# Nanobody mutations against a Spirochaetales MerR family regulator

The site on this MerR family transcriptional regulator from Spirochaetales poses a problem of mixed chemistry. Its largely helical surface sets glutamates and arginines among hydrophobic and aromatic side chains, so a binder has to cover nonpolar patches without stranding the polar groups beside them.

All structures and binding outcomes here are computational predictions, not measurements.

Target sequence, possibly a single domain: MTYSIGEVEELTGIKAHVLRYWEEVVPGFSPQKDLGGRRTYTQREVEIIFRLKYLINEKKFTAEGAGQQILEESQALEENADLIRQIHEARSELADTYLKLKRLSQACGQSAHTDSSEPQQHSSDA

Starting nanobody: QVQLQESGGGLVQAGGSLRLSCAASGSISRVKLWGWYRQAPGKQREFVAISYEEIIKYAGSVKGRFTISRDNAKNTVYLQMNSLEPEDTAVYYCNVSVLYREYWGQGTQVTVSA

Modelled complex:
């Protein structure tokens, strides 16, 4: 499902010239163009536009700052998914290897590897 | 992964009402972008309503008759459909976008008889 720029104006209330400006200044926001050179917007791009509208209009971000926030949110999700998978793998071995991990942790002192439990700071206001 | 479960469709007389529900489940963050779409036989799927934070928009053909609302605690969106017309007959789809990924429900049939 895709929308024309006019349909996106109607859905979001963001004027076409603003959408074109955001395309120029927001990293990672680059709608595809059809054979006639008209912009087409997917549901993912509609989500981005609503997020930009909120950050810029209500939270007073610059367009560039809002785009950076969206990029950081996207990256944080990938990190969380990967971390969750690592946790599940570790838990599946826990019954057999718990003492090994504890002994290895004690033998190495405090591990140089820290988990990523600290929230990614760049998306705290979202 | 997000799974969507739609309910509330059925057969109703013209002028009647139905309330559709869509519950999101799975290992997800809170859903912020909810949409309702519909597809009548032989037609393309069309926009019905969107909810994003405090922003709500409707297709012109349903404005004033349909109301989207949500319950964030239950991770559920609703579509209250009033003053139904035979032209509202379609499969209604719930759609969400979560963290820049799109998910669709399987659809629920709404049939409005004259």
């Amino acid at each position: 499902m895709t929308y024309s720029i006019g349909e996106v104006e109607e859905l979001t209330g963001i004027k076409a010239h603003v959408l074109r400006y955001w395309e120029e200044v927001v990293p990672g926001f680059s709608p595809q163009k059809d054979l006639g050179g008209r912009r087409t917007y997917t549901q993912r791009e509609v989500e981005i536009i609503f997020r930009l509208k909120y950050l810029i209009n209500e939270k007073k971000f610059t367009a560039e700052g809002a785009g950076q926030q969206i990029l950081e949110e996207s990256q944080a999700l990938e990190e969380n998914a990967d971390l969750i998978r690592q946790i599940h793998e570790a838990r599946s071995e826990l019954a057999d290897t718990y003492l090994k991990l504890k002994r290895l942790s004690q033998a190495c002192g405090q591990s140089a590897h820290t988990d990523s439990s600290e929230p990614q700071q760049h998306s705290s206001d979202a | 992964q997000v799974q969507l479960q739609e309910s509330g469709g059925g057969l109703v007389q013209a002028g009647g009402s139905l309330r559709l529900s869509c519950a999101a489940s799975g290992s997800i963050s809170r859903v912020k972008l909810w949409g309702w779409y519909r597809q009548a036989p032989g037609k393309q799927r069309e926009f019905v309503a969107i909810s994003y934070e405090e922003i709500i928009k409707y297709a012109g053909s349903v404005k004033g008759r349909f109301t989207i609302s949500r319950d964030n605690a239950k991770n559920t969106v609703y579509l209250q459909m009033n003053s139904l017309e035979p032209e509202d007959t379609a499969v209604y789809y719930c759609n969400v976008s979560v963290l820049y990924r799109e998910y669709w429900g399987q659809g629920t049939q709404v049939t409005v008889s004259a």

Residues are numbered sequentially along each chain, with no antibody numbering scheme. At the start, the nanobody's CDR3 lies around target E47, and its L33, Y52 and I55 meet target F50. Binder F47 and K57 touch target L11, while binder Y37 reaches target M1, Y3 and Q43. Each step mutates the baseline, meaning the best design so far.

## Step 1: Y52L and E54I

This CDR2 pair is strongly disfavored by the calculation. In the baseline, binder Y52 rests against target F50, and binder E54 has no lasting contact. The variant cannot be placed reliably on the target. Losing an aromatic partner for F50 may matter, but the two mutations are not separated.

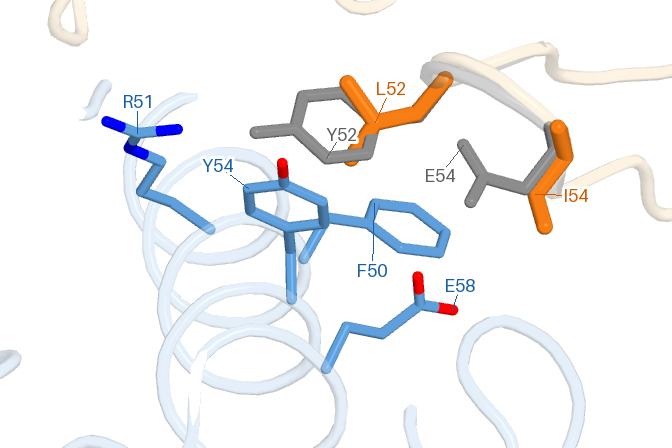
Y52L and E54I, overlaid on the baseline pose near target F50, R51, Y54 and E58, with old side chains gray, new ones orange and target residues blue. Here and below, any dashes link polar atoms that lie close in one sampled model; the text goes by what most predictions agree on, which may be fewer bonds.

## Step 2: L33R

With L33R in CDR1, predicted binding is greatly reduced. The leucine lies against target E47 and F50, and no dependable pose emerges with arginine. A nearby glutamate might seem to invite a positive charge, but this spot probably suits a compact nonpolar group better than a long one that needs solvation.

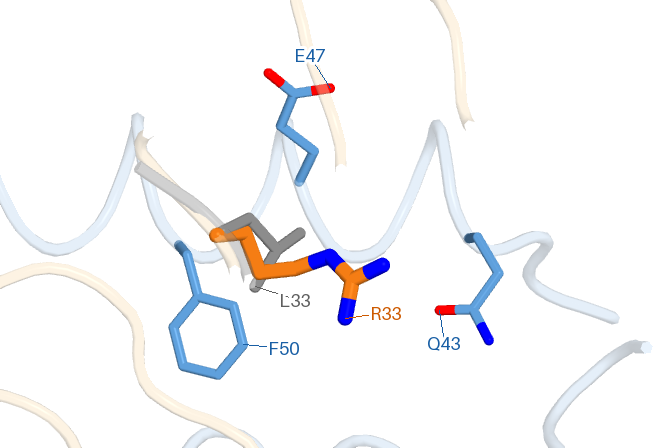
L33R, overlaid on the baseline pose near target Q43, E47 and F50.

## Step 3: L99F and Y100K

The CDR3 mutations L99F and Y100K give a far poorer predicted binder. Both original residues hydrogen-bond to target E47 through the backbone. L99 also touches target L77, while Y100 nestles among target R44, E47, I48, I70 and S74 and hydrogen-bonds to E73. The variant's placement is uncertain, and either mutation could be responsible.

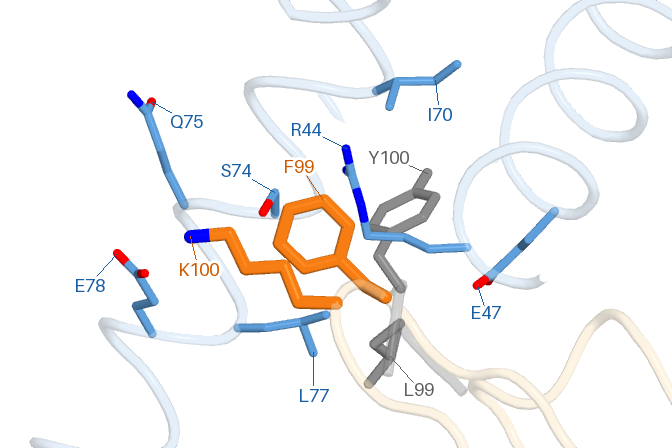
L99F and Y100K, overlaid on the baseline pose near target R44, E47, I70, S74 and L77.

## Step 4: E54A

E54A leaves predicted binding essentially unchanged, and the baseline keeps its glutamate. Neither side chain at this CDR2 position holds a contact with the target. Loss of that charge alone is therefore unlikely to explain step 1, although isoleucine could have effects that alanine lacks.

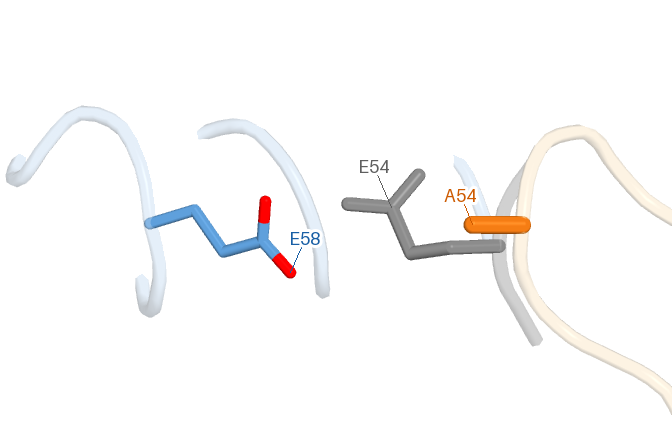
E54A beside target E58.

## Step 5: Y100D

Y100D is far inferior by the score, and the variant has no reliable pose. Aspartate is presumably too short to cover target I48 and I70 as the CDR3 tyrosine does, and it brings a negative charge toward target E47 and E73. This single mutation shows that the model is sensitive to position 100 itself.

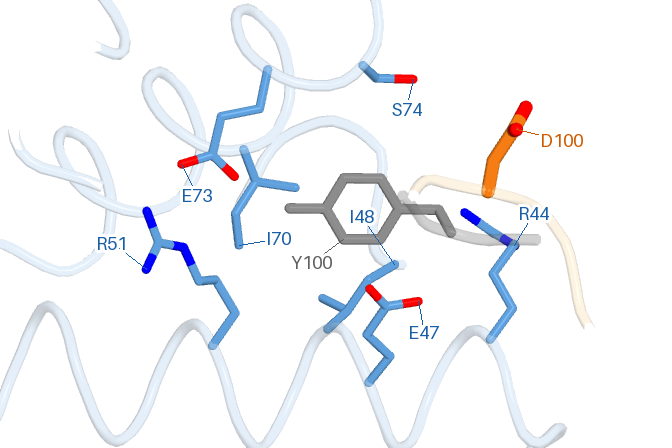
Y100D, overlaid on the baseline pose near target R44, E47, I48, I70 and E73.

## Step 6: Y52F and R101Y

The calculation heavily disfavors Y52F in CDR2 combined with R101Y in CDR3. Phenylalanine retains the ring that meets target F50, and binder R101 only grazes target E47, yet the variant finds no settled position. The old contacts do not explain so large a loss.

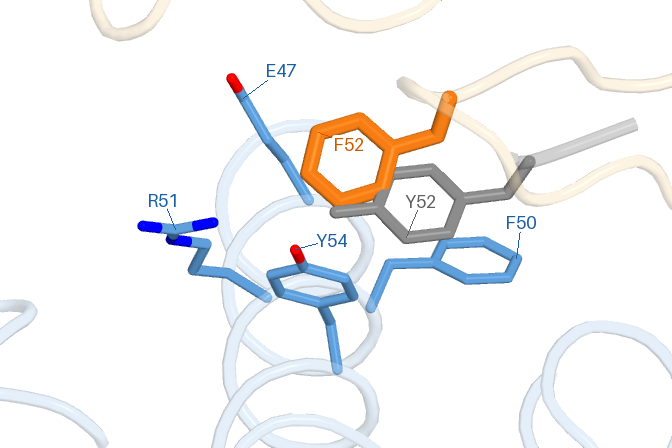
Y52F with target E47, F50, R51 and Y54.

## Step 7: E102W

Predicted binding falls sharply with E102W. The CDR3 glutamate lies against target Q43, close to target R44, where an acid is chemically at home. Tryptophan removes the charge and adds a bulky ring, and the model no longer places the nanobody with confidence.

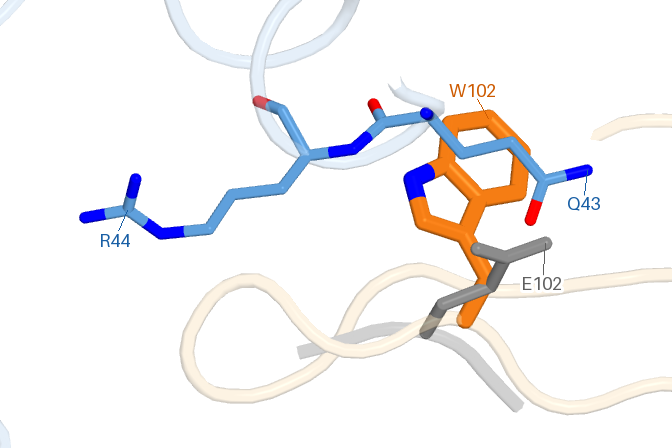
E102W beside target Q43 and R44.

## Step 8: S97N and L99F

Together, S97N and L99F in CDR3 make a much poorer predicted binder. Binder S97 hydrogen-bonds to target E47, as does the backbone of L99, whose side chain meets target L77. The variant yields no trustworthy pose. Both replacements are larger and may crowd the loop. L99F recurs from step 3, but again with a partner, so its own effect is unknown.

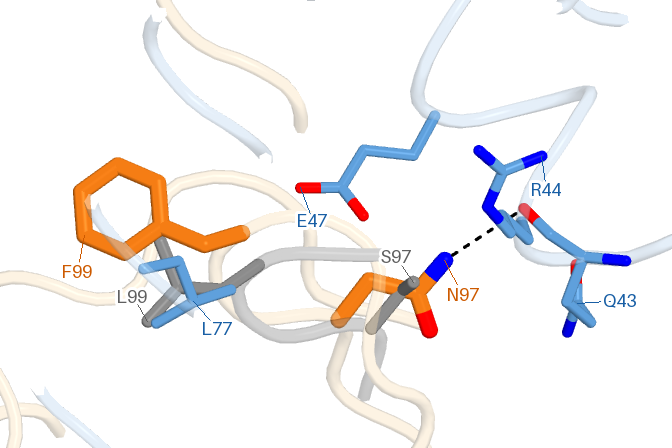
S97N and L99F near target Q43, R44, E47 and L77.

## Step 9: E102V

E102V is disfavored by the calculation, though less severely than E102W. The pose is again uncertain, so the glutamate's contact with target Q43 has no clear replacement. Since a small hydrophobic residue and a large one both lose ground, the likely common cause is removal of the polar, acidic group.

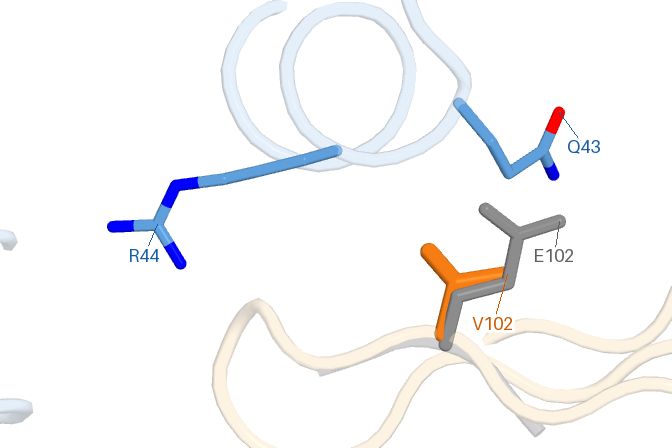
E102V beside target Q43 and R44.

## Step 10: G35S and N95G

With G35S in CDR1 and N95G in CDR3, predicted binding is improved, and the pair enters the baseline. Binder G35 has no stable contact, whereas S35 hydrogen-bonds to target Q43. Position 95 only brushes Q43 before and after, but the backbone of binder V96 gains a hydrogen bond to it. Glycine may make room while serine supplies a partner for the glutamine's amide, though neither mutation is tested alone.

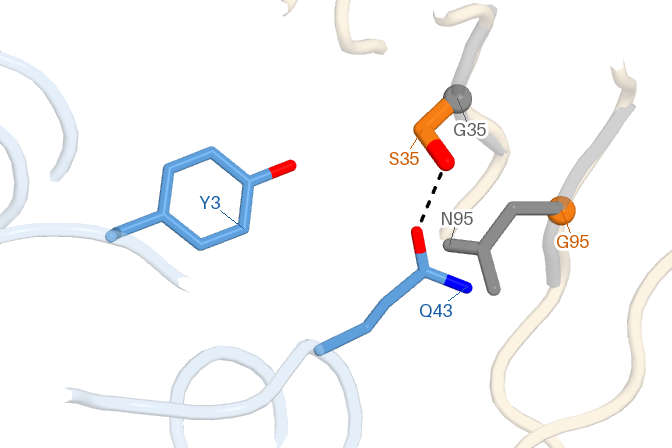
G35S and N95G near target Y3 and Q43, with the old binder overlaid on the new pose.

## Step 11: I55S

I55S in CDR2 is superior by the score and is carried forward. Serine still touches target F50, so that contact does not require a large hydrophobic side chain. Elsewhere, binder E102 gains a hydrogen bond to target T42. The smaller residue may let the nanobody settle differently, since the local contacts do not account for the gain.

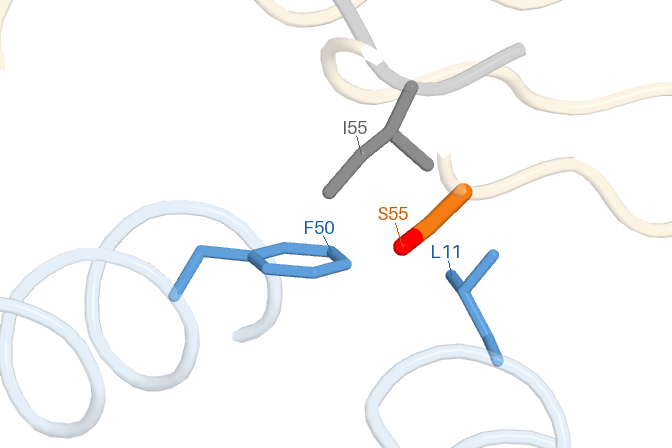
I55S near target L11 and F50.

## Step 12: S27G and K57L

S27G in CDR1 with K57L in CDR2 gives a better predicted binder, which becomes the baseline. Position 27 has no steady contact with the target in either design. Binder K57 by now lies along target E7, E10 and L11 and forms a salt bridge with E10. Leucine touches the same residues without that bridge. It plausibly suits L11 and the aliphatic stems of the glutamates, but S27G may also contribute through loop conformation.

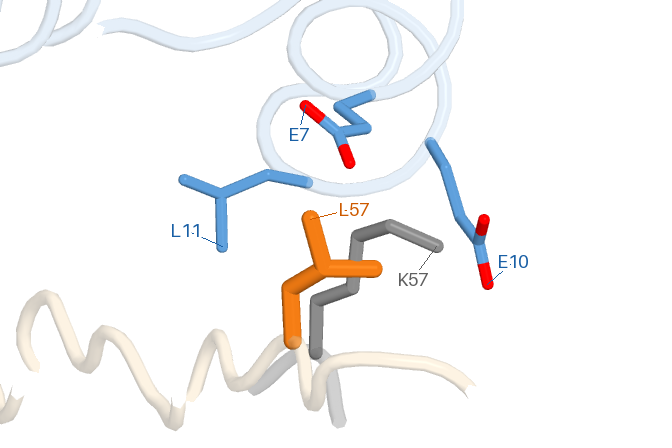
K57L against target E7, E10 and L11.

## Step 13: Y100T

The calculation strongly disfavors Y100T. Threonine touches target S74, L77 and E78 and hydrogen-bonds to E78, while the backbone of binder L99 picks up target R44. Gone are the tyrosine's packing against target E47, I48 and I70, its hydrogen bond to E73 and its backbone bonds to R44 and E47. A hydroxyl on a short side chain seems a poor substitute for one on a long ring.

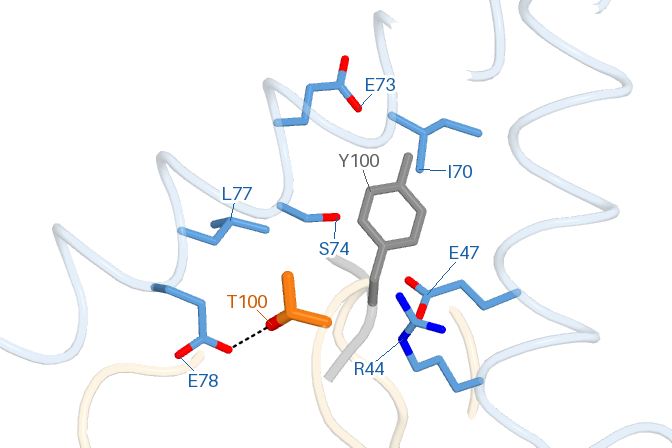
Y100T among target R44, E47, I70, E73, S74, L77 and E78.

## Step 14: L33F and Y52H

Predicted binding is much reduced by L33F in CDR1 with Y52H in CDR2. Binder L33 now contacts target Q43, V46 and E47, and phenylalanine gives up E47. Histidine keeps the tyrosine's contact with target F50. Binder F47 gains target E7 and binder S55 bonds to the backbone of target L11, but the hydrogen bond from binder E102 to target T42 disappears. The larger residue at 33 may disturb the fit, although the histidine cannot be ruled out.

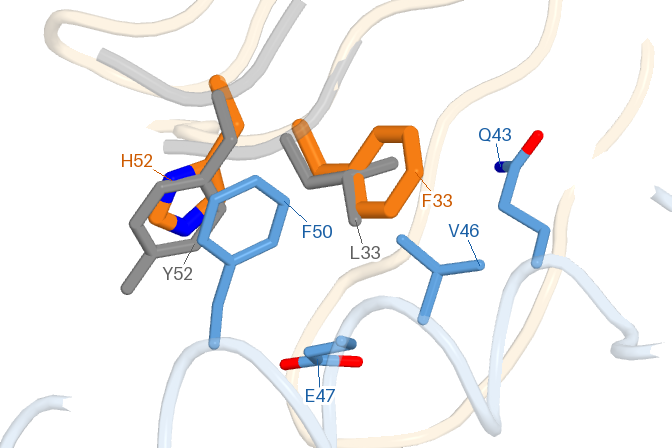
L33F and Y52H near target Q43, V46, E47 and F50.

## Step 15: Y100N

Y100N is a far poorer predicted binder. Of the tyrosine's partners, asparagine keeps only target S74, to which it hydrogen-bonds, and the pose shifts. Binder Y52 gains contact with target E47, but binder S97 no longer packs against that residue, and binder L99 loses both its backbone bond to E47 and its contact with target L77. The tyrosine appears to hold its CDR3 neighbors in place.

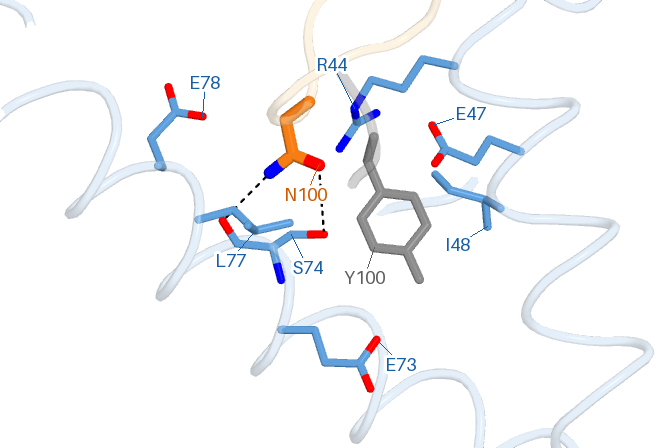
Y100N among target R44, E47, I48, E73, S74 and L77.

## Step 16: S35T and L57T

S35T in CDR1 plus L57T in CDR2 is markedly inferior by the score. T35 preserves the hydrogen bond to target Q43. T57 still touches target L11 and bonds to its backbone, but loses the leucine's contacts with target E7 and E10. Binder Y100 adds packing against target R44. Reduced coverage at 57 or crowding by the extra methyl at 35 could explain the drop.

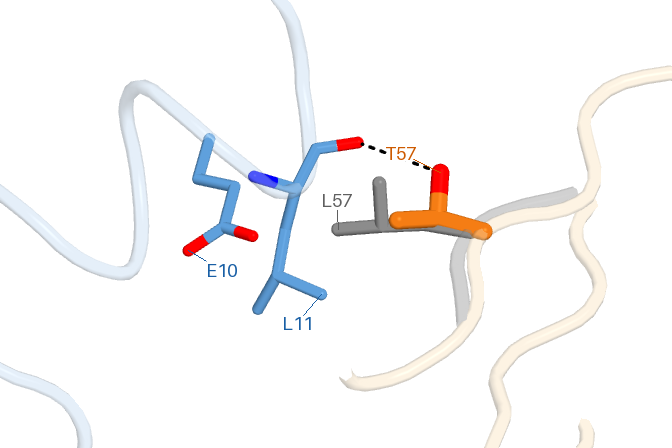
L57T near target E10 and L11, with the old binder overlaid on the new pose.

## Step 17: S97R and Y103F

The CDR3 pair S97R and Y103F is heavily disfavored by the calculation. Binder S97 fits against target Q43 and E47 and hydrogen-bonds to the latter, while binder Y103 makes only glancing contact with Q43. No convincing pose is found for the variant. Arginine may be too large for the serine's space despite the nearby acid, but its effect is not isolated.

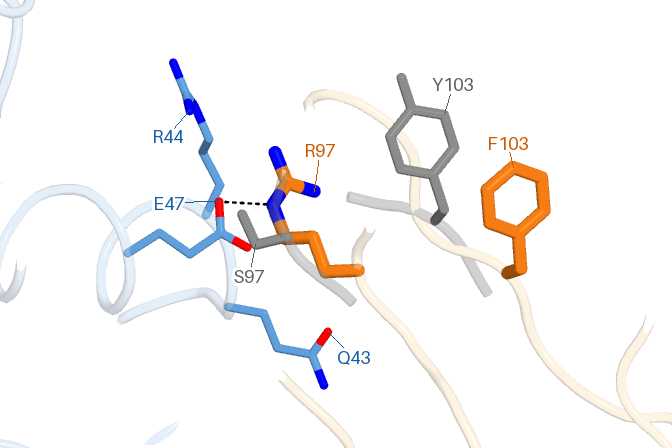
S97R and Y103F near target Q43, R44 and E47.

## Step 18: V96D and Y100H

V96D with Y100H, both in CDR3, greatly reduces predicted binding. The nanobody adopts a different pose, in which position 96 loses its backbone hydrogen bond to target Q43. H100 retains only a faint contact with target E73 in place of the tyrosine's network. This fits the other substitutions at 100, though the new aspartate may itself unsettle the loop.

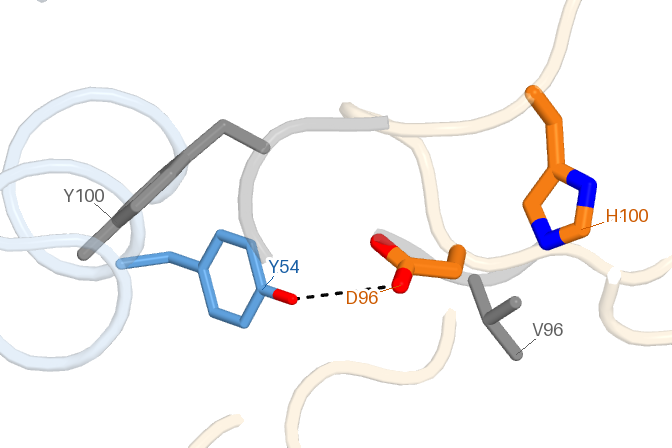
V96D and Y100H with target Y54, the old binder overlaid on the new pose.

## Step 19: L57R

L57R in CDR2 yields a poorer predicted binder. Arginine forms salt bridges with target E7 and E10 but loses the leucine's contact with target L11, while binder Y100 adds packing against target R44. Exposed ion pairs must compete with water, and here they apparently do not make up for the lost nonpolar contact.

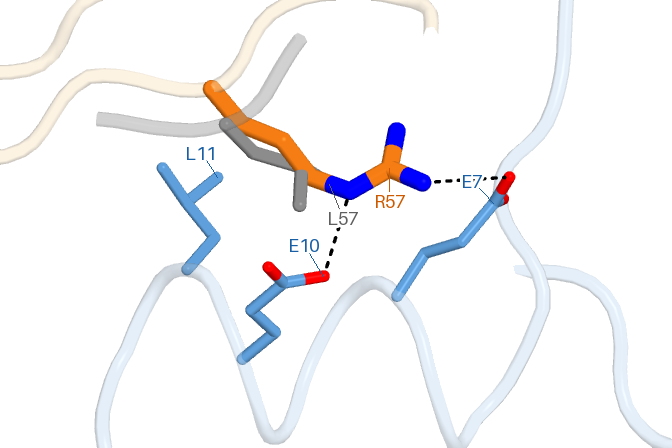
L57R with target E7, E10 and L11.

## The resulting design

The best design is the baseline from step 12, carrying S27G, G35S, I55S, K57L and N95G. It is far superior to the start by the score, and its interface is modelled with confidence.

Final nanobody: QVQLQESGGGLVQAGGSLRLSCAASGGISRVKLWSWYRQAPGKQREFVAISYEESILYAGSVKGRFTISRDNAKNTVYLQMNSLEPEDTAVYYCGVSVLYREYWGQGTQVTVSA

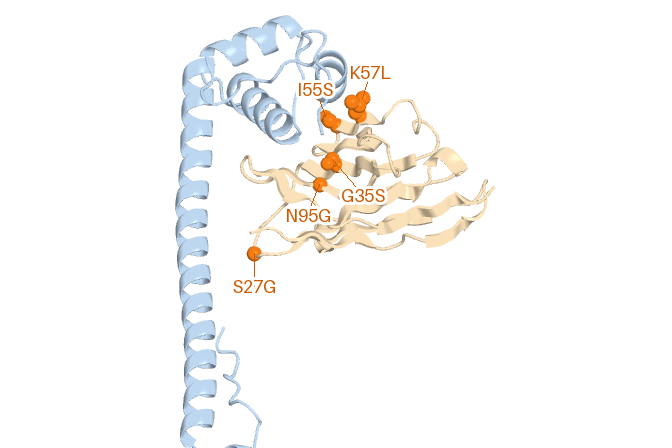
The final complex, with the target pale blue, the nanobody pale orange and side chains that differ from the start as orange spheres.

## What the target wants from a binder

The predictions favor a CDR3 with tyrosine at 100, long enough to cover target I48 and I70 while hydrogen-bonding to E73. Beside it, binder S97 and the backbones of L99 and Y100 engage target E47. They also favor polar partners around target Q43: a small hydroxyl at binder 35, introduced with glycine at 95, the backbone of V96, and glutamate at 102, which bonds to target T42 and the backbone of Q43 and R44.

Medium aliphatic side chains are preferred at binder 33, against target Q43, V46 and E47, and at 57, spanning target E7, E10 and L11. At target F50, serine suffices at binder 55, and Y52 is prudent to keep, although it is never varied alone. Binder Y37, F47, I50 and W104 complete the interface around target M1 and Y3 and are untested.

The calculations argue against short polar or charged residues at 100, hydrophobic residues at 102 and, less conclusively, enlargement at 97 or 99. They also discourage adding arginine merely because a glutamate is near: at this site, they appear to reward close fit more than extra salt bridges.